User: The target is the fatty acid-binding protein DegV from Chloroflexota: MIRIITDSTCNLPPETLEKYNIRIAPISIQFLDETYEEDIDIDRDTFYRKIDEMGIIPTTSQPTPAWFAKFYEEADPEKDEVLVITITQKHSGTYDSAILAKSMVPDVEVTVFDSASISLGTGWMILEAARAVEEGKDMETILKRLEHIRDNSTLFLTPAVLKYLQMSGRVGKLQGAIASLLNVKPIIGLTDGALAAIENVRTRGKAIERLLTLTKEAFGDKPVKVAVIHARAEEDGRKLLELVKKRFNVQEVLFGDLVASLAVHGGPGVIAVFAYPV

The starting design is a 94-residue minibinder: QEALYNQMLIRLAGAANRRERRGFLDAFLVFQRNVRQEQARSGAAGDEAAFLRFASAEFDRLRERMLRIAEGDPRLQALIRRVFPETREAVRRQ

The predicted pose of the binder on its target:
């Protein structure tokens, strides 16, 4: 049996994680003198409430190797293999933790796959892997599918509040005050697992249109699977979702609220479109 | 500092049978969470000495729990008694 493990940034709903018995290594979230494990001792509502109460933006740390090792130890070394699918190496040490954990449980066969993505971009790969395991596919077939998705996926996003990305340092061009002085809305894309600002527009409405146009330029009328993510911006998220359904040859769509560990970096109001060709 | 504790865990897990290794991983996760929580608490207060005292006490608790998990395995207990002082000294040096 191929057992699937991921990190808490994957953004898949709890019922999907339960259905496929997907194990989650938690990201840690730090609020000055407090530290929490995502979805174990802090939820999304508490996360936003603490930001408001403390007036700070928290930090995050990757899951520890021992968390991954605990899940590797659950596997039967003679009957099972483990597939770990992680958030991009470019922005997190999660991949490295999963690799180091192999040394703690050397009798279990573990494959660690860098999704080179975040949120439901990673989540889509996990869901496709879980479905393939249920169909009886082998590791080689699954990895080829994941490589195809990784190599052909797009992600475009726009934040509503720049200070979160600026303080996190994950997108270097946003450091400094220039964007706030110009009152611009950046469009951020993903290349080789790295997030970067690729253009600026002046309004939220134009930013939404650019997310759609850039995605359309990549895929045209090709059949696609899509995810739409928002951070506490459900109205804008639903608008984007309806436009995606109208403008693309959508085979399947996921819709979700951004997990706390990524909302630390993206801030409330961020919206995003993930897509890959079928 | 965490890298040194992870290296100690690799050595001990490699010498353990599956039941002992499961126990070691569980005990180590408790140790790691407690030390990280105190690092945040003491760091915010600017009190490195309090952190070091707490971490040392938690490390001793981890040793005692691992010795109990390894009850009936004298070679593994001997390894625990050897690697804990080595790790403590390595952490002290940075």
């Amino acid at each position: 049996m191929i057992r699937i493990i991921t990190d808490s940034t994957c953004n898949l709903p709890p019922e999907t994680l339960e259905k496929y018995n997907i194990r989650i290594a938690p990201i840690s979230i730090q609020f000055l003198d407090e530290t929490y494990e995502e979805d174990i001792d802090i939820d999304r509502d508490t996360f936003y409430r603490k930001i408001d109460e403390m007036g700070i933006i928290p930090t995050t740390s990757q899951p520890t190797p021992a968390w991954f090792a605990k899940f590797y130890e659950e596997a039967d070394p003679e009957k099972d293999e483990v597939l770990v699918i992680t958030i991009t190496q470019k922005h997190s040490g999660t991949y490295d933790s999963a690799i180091l954990a192999k040394s703690m449980v050397p009798d279990v066969e573990v494959t660690v796959f860098d999704s080179a993505s975040i949120s439901l971009g990673t989540g889509w790969m996990i869901l496709e892997a879980a479905r393939a395991v249920e169909e009886g596919k082998d590791m080689e077939t699954i990895l080829k599918r994941l490589e195809h998705i990784r190599d052909n996926s797009t992600l475009f996003l726009t934040p509503a509040v720049l200070k979160y990305l600026q303080m996190s340092g994950r997108v270097g061009k946003l450091q400094g005050a220039i964007a706030s002085l110009l009152n611009v809305k950046p469009i951020i894309g993903l290349t080789d697992g790295a997030l970067a600002a690729i253009e600026n527009v002046r309004t939220r409405g134009k930013a939404i249109e650019r997310l759609l146009t850039l995605t359309k330029e990549a895929f045209g009328d090709k059949p696609v699977k899509v995810a739409v993510i928002h951070a506490r911006a459900e109205e804008d998220g639903r608008k984007l979702l309806e436009l995606v359904k109208k403008r693309f040859n959508v085979q399947e769509v996921l819709f979700g609220d951004l997990v706390a560990s990524l909302a630390v970096h993206g801030g409330p109001g961020v919206i995003a479109v993930f897509a890959y060709p079928v | 500092q965490e890298a040194l504790y992870n290296q100690m865990l690799i050595r001990l897990a490699g010498a353990a049978n599956r039941r002992e290794r499961r126990g070691f991983l569980d005990a180590f996760l408790v140790f790691q969470r407690n030390v990280r929580q105190e690092q945040a608490r003491s760091g915010a207060a600017g009190d490195e000495a309090a952190f070091l005292r707490f971490a040392s006490a938690e490390f001793d608790r981890l040793r005692e729990r691992m010795l109990r998990i390894a009850e009936g395995d004298p070679r593994l207990q001997a390894l625990i008694r050897r690697v804990f002082p080595e790790t403590r000294e390595a952490v002290r040096r940075q």

Where does it sit?

Model: Its first helix lies against target L100, S103 and M104. Its second runs from target E73 past A66 and T64 to D41 and D33. All structures and binding outcomes here are computed from modelled interfaces rather than measured. The best design so far is called the parent.

User: Would I10->F + R33->K be expected to raise or lower binding?

Model: Lower it sharply, the predictions suggest. In the first helix, binder F10 keeps isoleucine's contacts with target S103 and M104 but loses L100. In the second, binder K33 keeps the salt bridge to target D41 and adds E37. Binder N6, R18 and L25 also lose some packing.

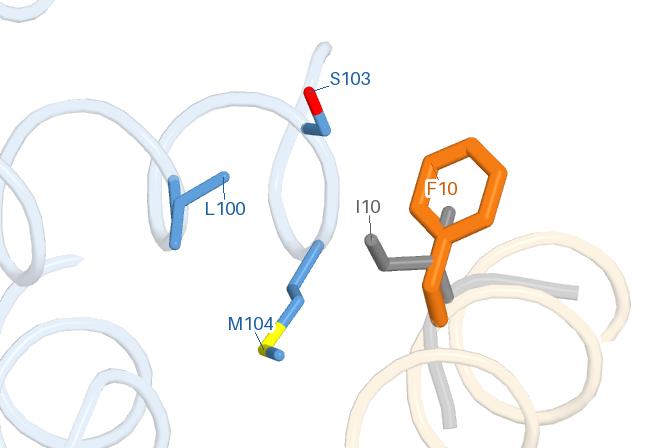
I10->F near target L100, S103 and M104, with the old side chain gray, the new orange and target residues blue. Here and below, any dashes link polar atoms that lie close in one sampled model; the discussion ignores those that don't recur across predictions.

User: How does R33->I + R36->N + Q37->N + A40->S compare with the parent?

Model: It probably underperforms badly, and no reliable pose emerges. Isoleucine cannot reproduce binder R33's salt bridge to target D41, and the other replacements alter lighter contacts around target D33 to T35. Any could contribute.

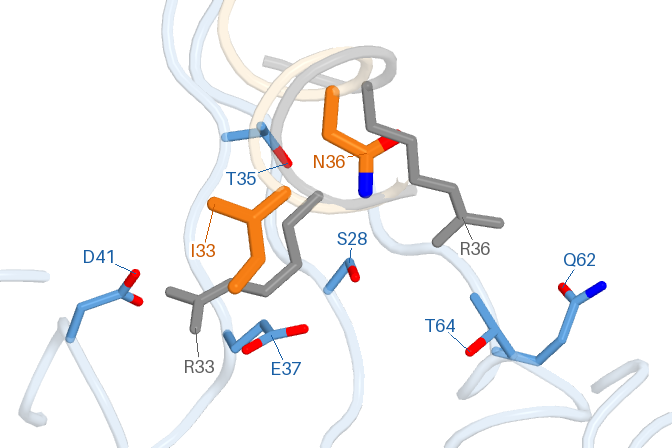
R33->I + R36->N overlaid on the parent's pose, near target T35, E37 and D41.

User: Does predicted binding get worse or better with F28->M + L29->Y?

Model: Much worse, most likely. Both parent residues rest on target A66, and binder L29 also meets W67 and K70. Tyrosine may be too bulky there, but the variant's placement is too uncertain to tell.

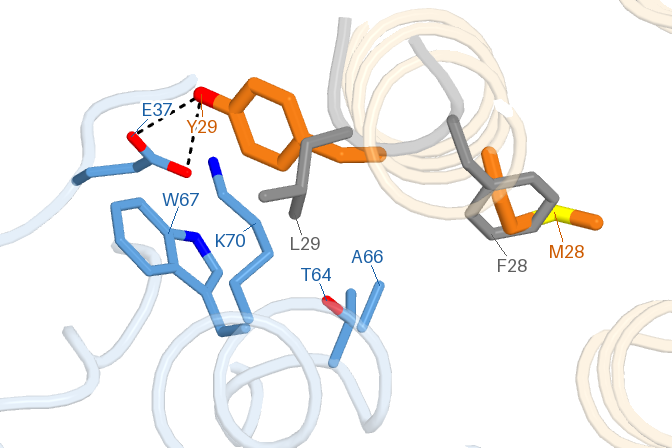
F28->M + L29->Y near target A66, W67 and K70.

User: Is A3->R + I10->A + Q32->I + Q37->R worth pursuing?

Model: No, predicted binding is far weaker, without a dependable pose. Alanine removes most of the binder side chain covering target L100 and M104, while isoleucine cannot make binder Q32's hydrogen bond to target T64. Either loss might matter.

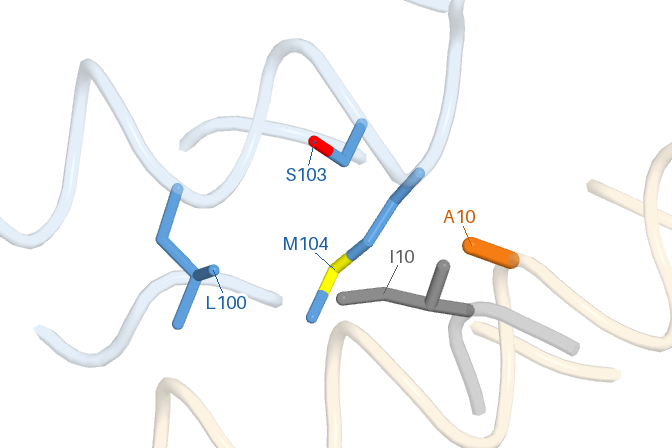
I10->A overlaid on the parent's pose, near target L100, S103 and M104.

User: Could Q1->R + R33->K cost the binder some of its modelled grip?

Model: No, the predicted grip tightens, and this variant becomes the parent. Binder position 1 makes no lasting target contact either way. Binder K33 pairs with both target E37 and D41, where arginine paired only with D41. That plausibly explains the gain and casts suspicion on binder F10 in the first variant.

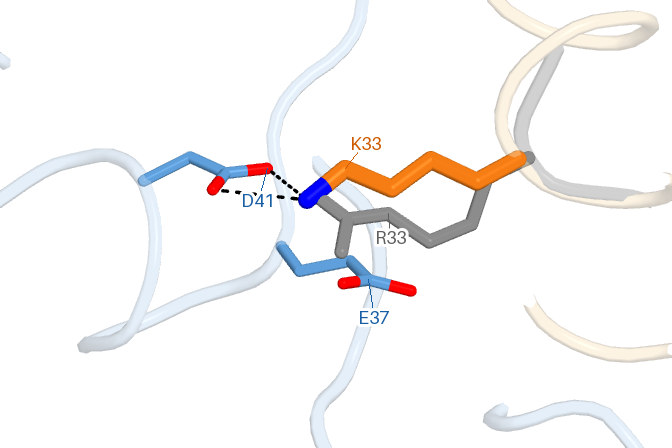
R33->K beside target E37 and D41.

User: Where does K33->Q + A40->S land relative to the parent?

Model: Far below it, as modelled. Neutral binder Q33 gives up both salt bridges, and S40 only grazes target D33 and E34, where alanine packed. Binder Q37 also leaves target T35. The lost charge is a likely cause, though not isolated.

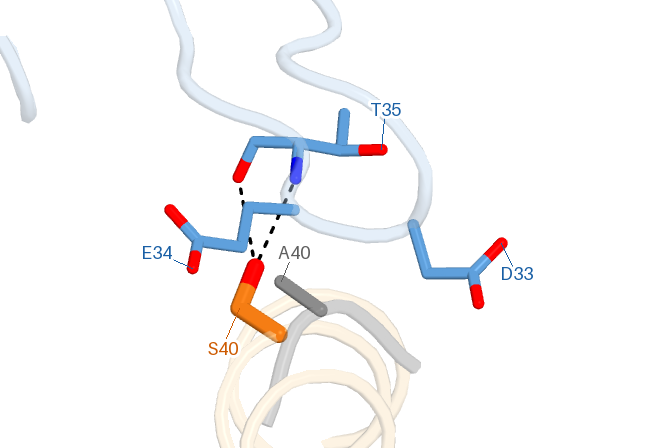
A40->S near target D33, E34 and T35, with the parent overlaid on the new pose.

User: Is G14->Q + R61->A predicted to raise or lower binding?

Model: Raise it, most likely, so both replacements carry forward. Glycine made no steady contact, whereas binder Q14 hydrogen-bonds to the backbone of target S103. Binder N6 also gains packing against target P65. Binder position 61, in the third helix, stays off the interface, but an indirect contribution remains possible.

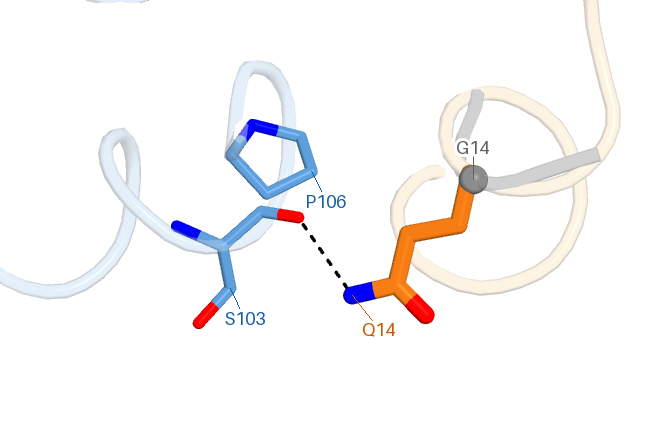
G14->Q beside target S103 and P106.

User: How does R18->E + L25->F + L29->V + Q32->K measure up?

Model: It probably falls far short of the parent and has no clear docking position. Binder R18 formed a salt bridge with target E73 and hydrogen bonds to the E73 and A75 backbone, where glutamate would likely be repelled. The other replacements alter contacts along target T64 to K70.

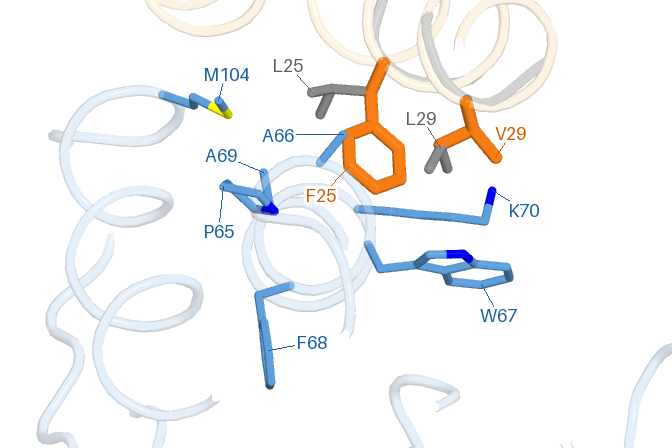
L25->F + L29->V overlaid on the parent's pose, near target A66, A69 and K70.

User: Is computed binding worse or better with R18->F + R22->Y + F28->Y + L29->F?

Model: Far worse, most likely, with no trustworthy pose. Aromatic rings replace two binder arginines that paired with target E73, and larger side chains may crowd target A66.

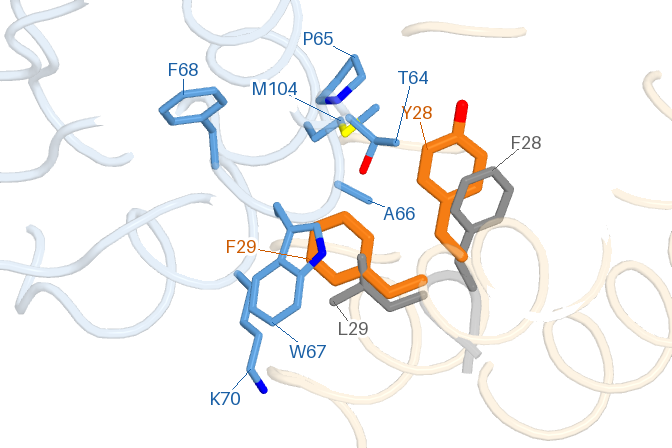
F28->Y + L29->F overlaid on the parent's pose, near target A66, W67 and K70.

User: Does A13->I + R18->M merit pursuing?

Model: No, it is predicted to bind much less well. Binder I13 touches target M104, as alanine did. Binder M18 merely brushes target E73, losing arginine's salt bridge, backbone hydrogen bonds and P77 packing. This suggests that a long side chain is not enough without the charged tip.

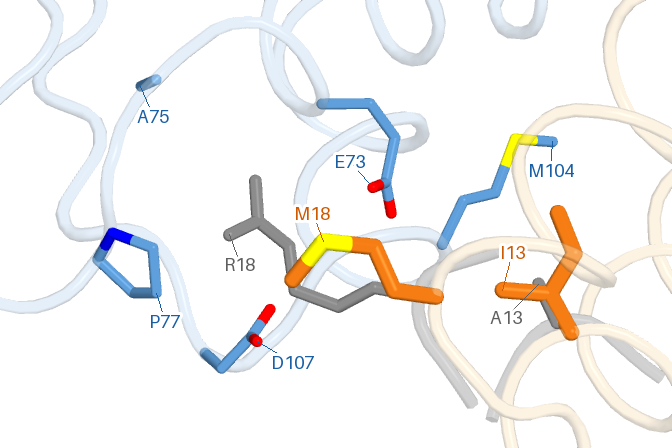
A13->I + R18->M near target E73, A75, P77 and M104.

User: Might Q7->M + L25->M + A40->R + A44->F loosen the predicted grip?

Model: Yes, the modelled grip loosens greatly. Binder M25 spreads from target A69 to A66, K70 and M104, R40 gains a salt bridge to target D41, and F44 moves from target D33 to L32 and M54. Meanwhile, binder N6 loses target L100, I10 loses S103 and R21 loses V105. The contacts do not readily explain so large a drop.

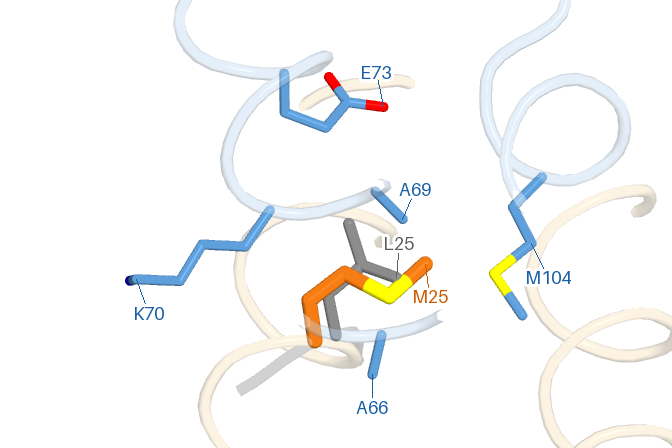
L25->M near target A66, A69, K70 and M104.

User: Where does L29->P + Q32->S land?

Model: Far below the parent, by prediction. Binder P29 still meets target A66 and W67 but loses K70, and the shorter S32 drops the hydrogen bond to target T64. Binder D26's salt bridge to target K70 also disappears. Proline may distort the second helix.

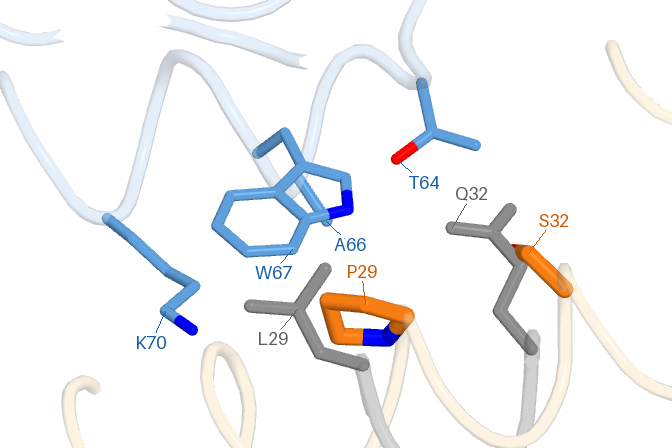
L29->P + Q32->S near target T64, A66, W67 and K70.

User: Would N6->D + N34->R + A40->Y + E48->Q be expected to raise or lower binding?

Model: Raise it, most likely, making this the parent. Binder Y40 lies against target Q30, D33 and T35, where alanine met D33 and E34. Binder D6 keeps target P65 and M104 but loses L100, and binder R36 loses a hydrogen bond to target S28. Binder positions 34 and 48 make no stable contact. The ring's broader reach may help, though it is not tested alone.

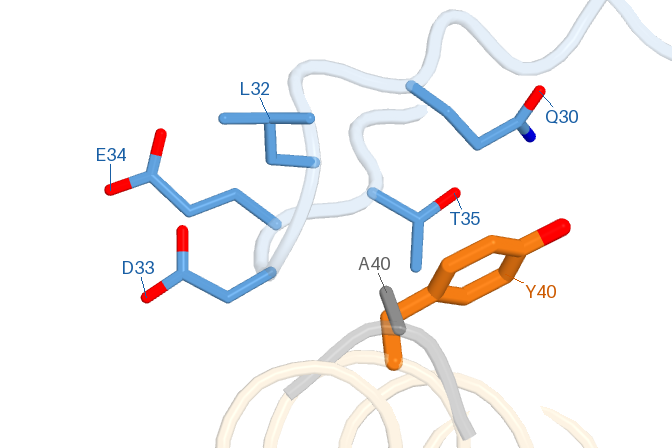
A40->Y near target Q30, D33, E34 and T35.

User: How does R18->T + R36->Q compare?

Model: It probably does far worse than the parent, and its placement is unresolved. Short, neutral threonine is unlikely to replace binder R18's bonds to target E73 and A75. Binder R36 only skimmed the surface near target Q62 and T64, making position 18 the stronger suspect.

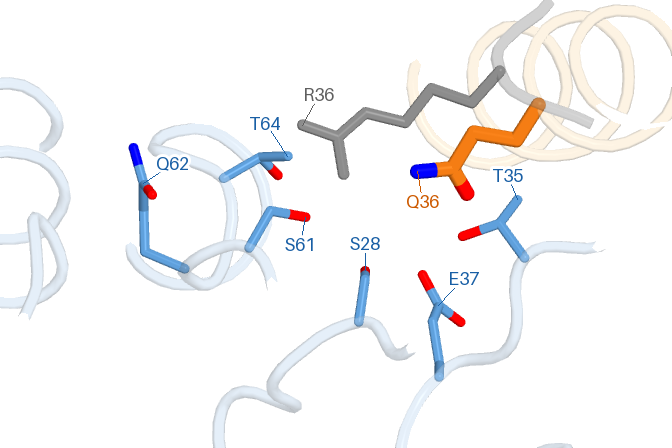
R36->Q overlaid on the parent's pose, near target S28, T35, Q62 and T64.

User: Does L9->H + R18->K + L25->F + Y40->D make predicted binding worse or better?

Model: Much worse, most likely, with no convincing pose. Binder K18 keeps the charge but has fewer hydrogen-bond donors than arginine. Binder H9 brings polarity to target M104, F25 adds bulk by target A69, and D40 puts an acid near target D33. Their effects cannot be separated.

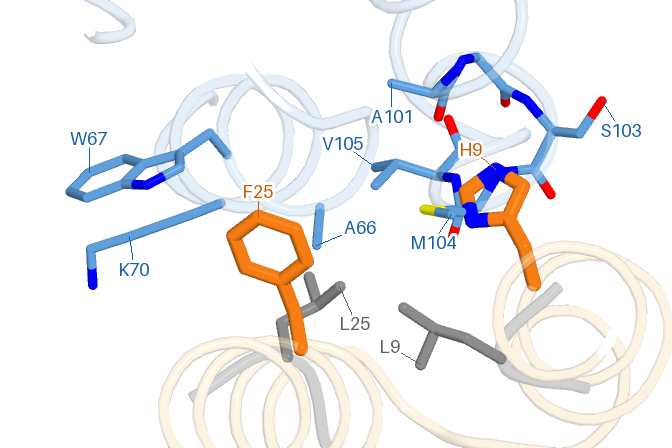
L9->H + L25->F overlaid on the parent's pose, near target A66, K70 and M104.

User: Is R22->E + Q32->M worth pursuing?

Model: No, expected binding drops steeply, and the model cannot place the variant reliably. Binder E22 would turn a salt bridge with target E73 into repulsion, and methionine lacks the amide with which binder Q32 bonds to target T64.

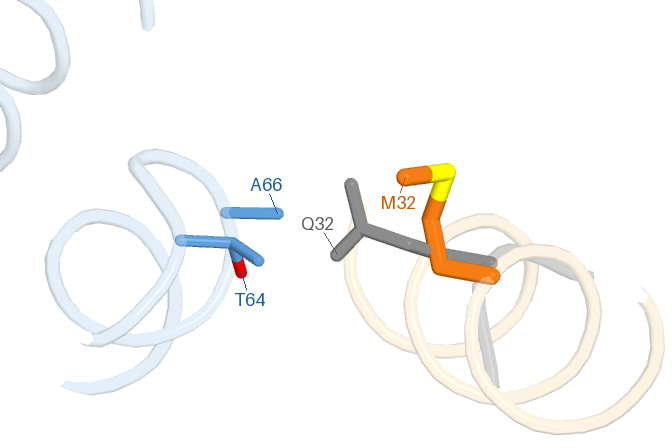
Q32->M overlaid on the parent's pose, near target T64 and A66.

User: Could L9->E + D26->E + F28->Y + K33->R weaken the modelled grip?

Model: Yes, the predicted grip weakens greatly, leaving no firm pose. Binder E9 puts charge where leucine touched target M104, E26 lengthens target K70's partner, and Y28 adds a hydroxyl near target A66. Binder R33 restores the starting residue, which lacked the bridge to target E37. No single cause can be assigned.

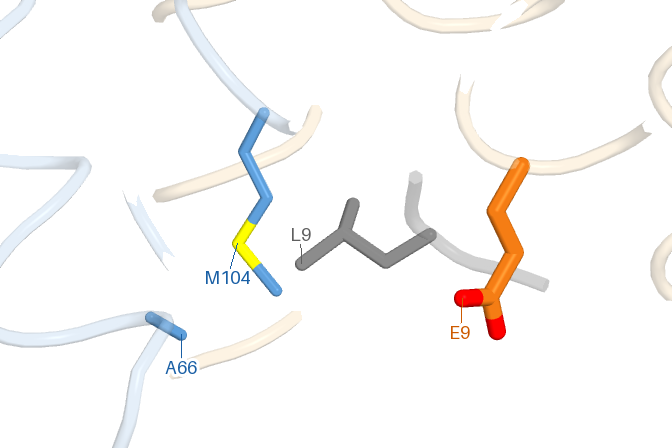
L9->E overlaid on the parent's pose, near target A66 and M104.

User: Which design comes out best?

Model: The one carrying Q1->R + N6->D + G14->Q + R33->K + N34->R + A40->Y + E48->Q + R61->A, with a confidently modelled interface and far better predicted binding than the start: REALYDQMLIRLAQAANRRERRGFLDAFLVFQKRVRQEQYRSGAAGDQAAFLRFASAEFDALRERMLRIAEGDPRLQALIRRVFPETREAVRRQ

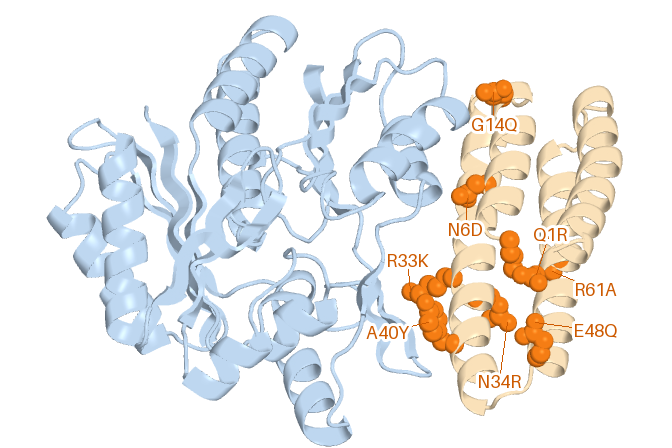
The final complex, with the target pale blue, the binder pale orange and side chains changed from the start as orange spheres.

User: What does this target want from a binder?

Model: The predictions favor positive charge facing its acidic patches: binder R18, R21 and R22 around target E73, and binder K33 between target E37 and D41. Between these, they favor nonpolar binder L25, F28 and L29 along target A66 to K70, with binder D26 pairing with target K70 and Q32 bonding to target T64. Nonpolar binder L9 and I10 cover target M104. Binder Q14 at the target S103 backbone and Y40 across target Q30 and T35 accompany predicted gains.

The predictions argue against replacing binder R18, removing positive charge at binder positions 22 or 33, putting aromatics at 10, 25 or 29, and putting proline in the second helix. Because every variant combines replacements, these preferences for individual positions remain inferences.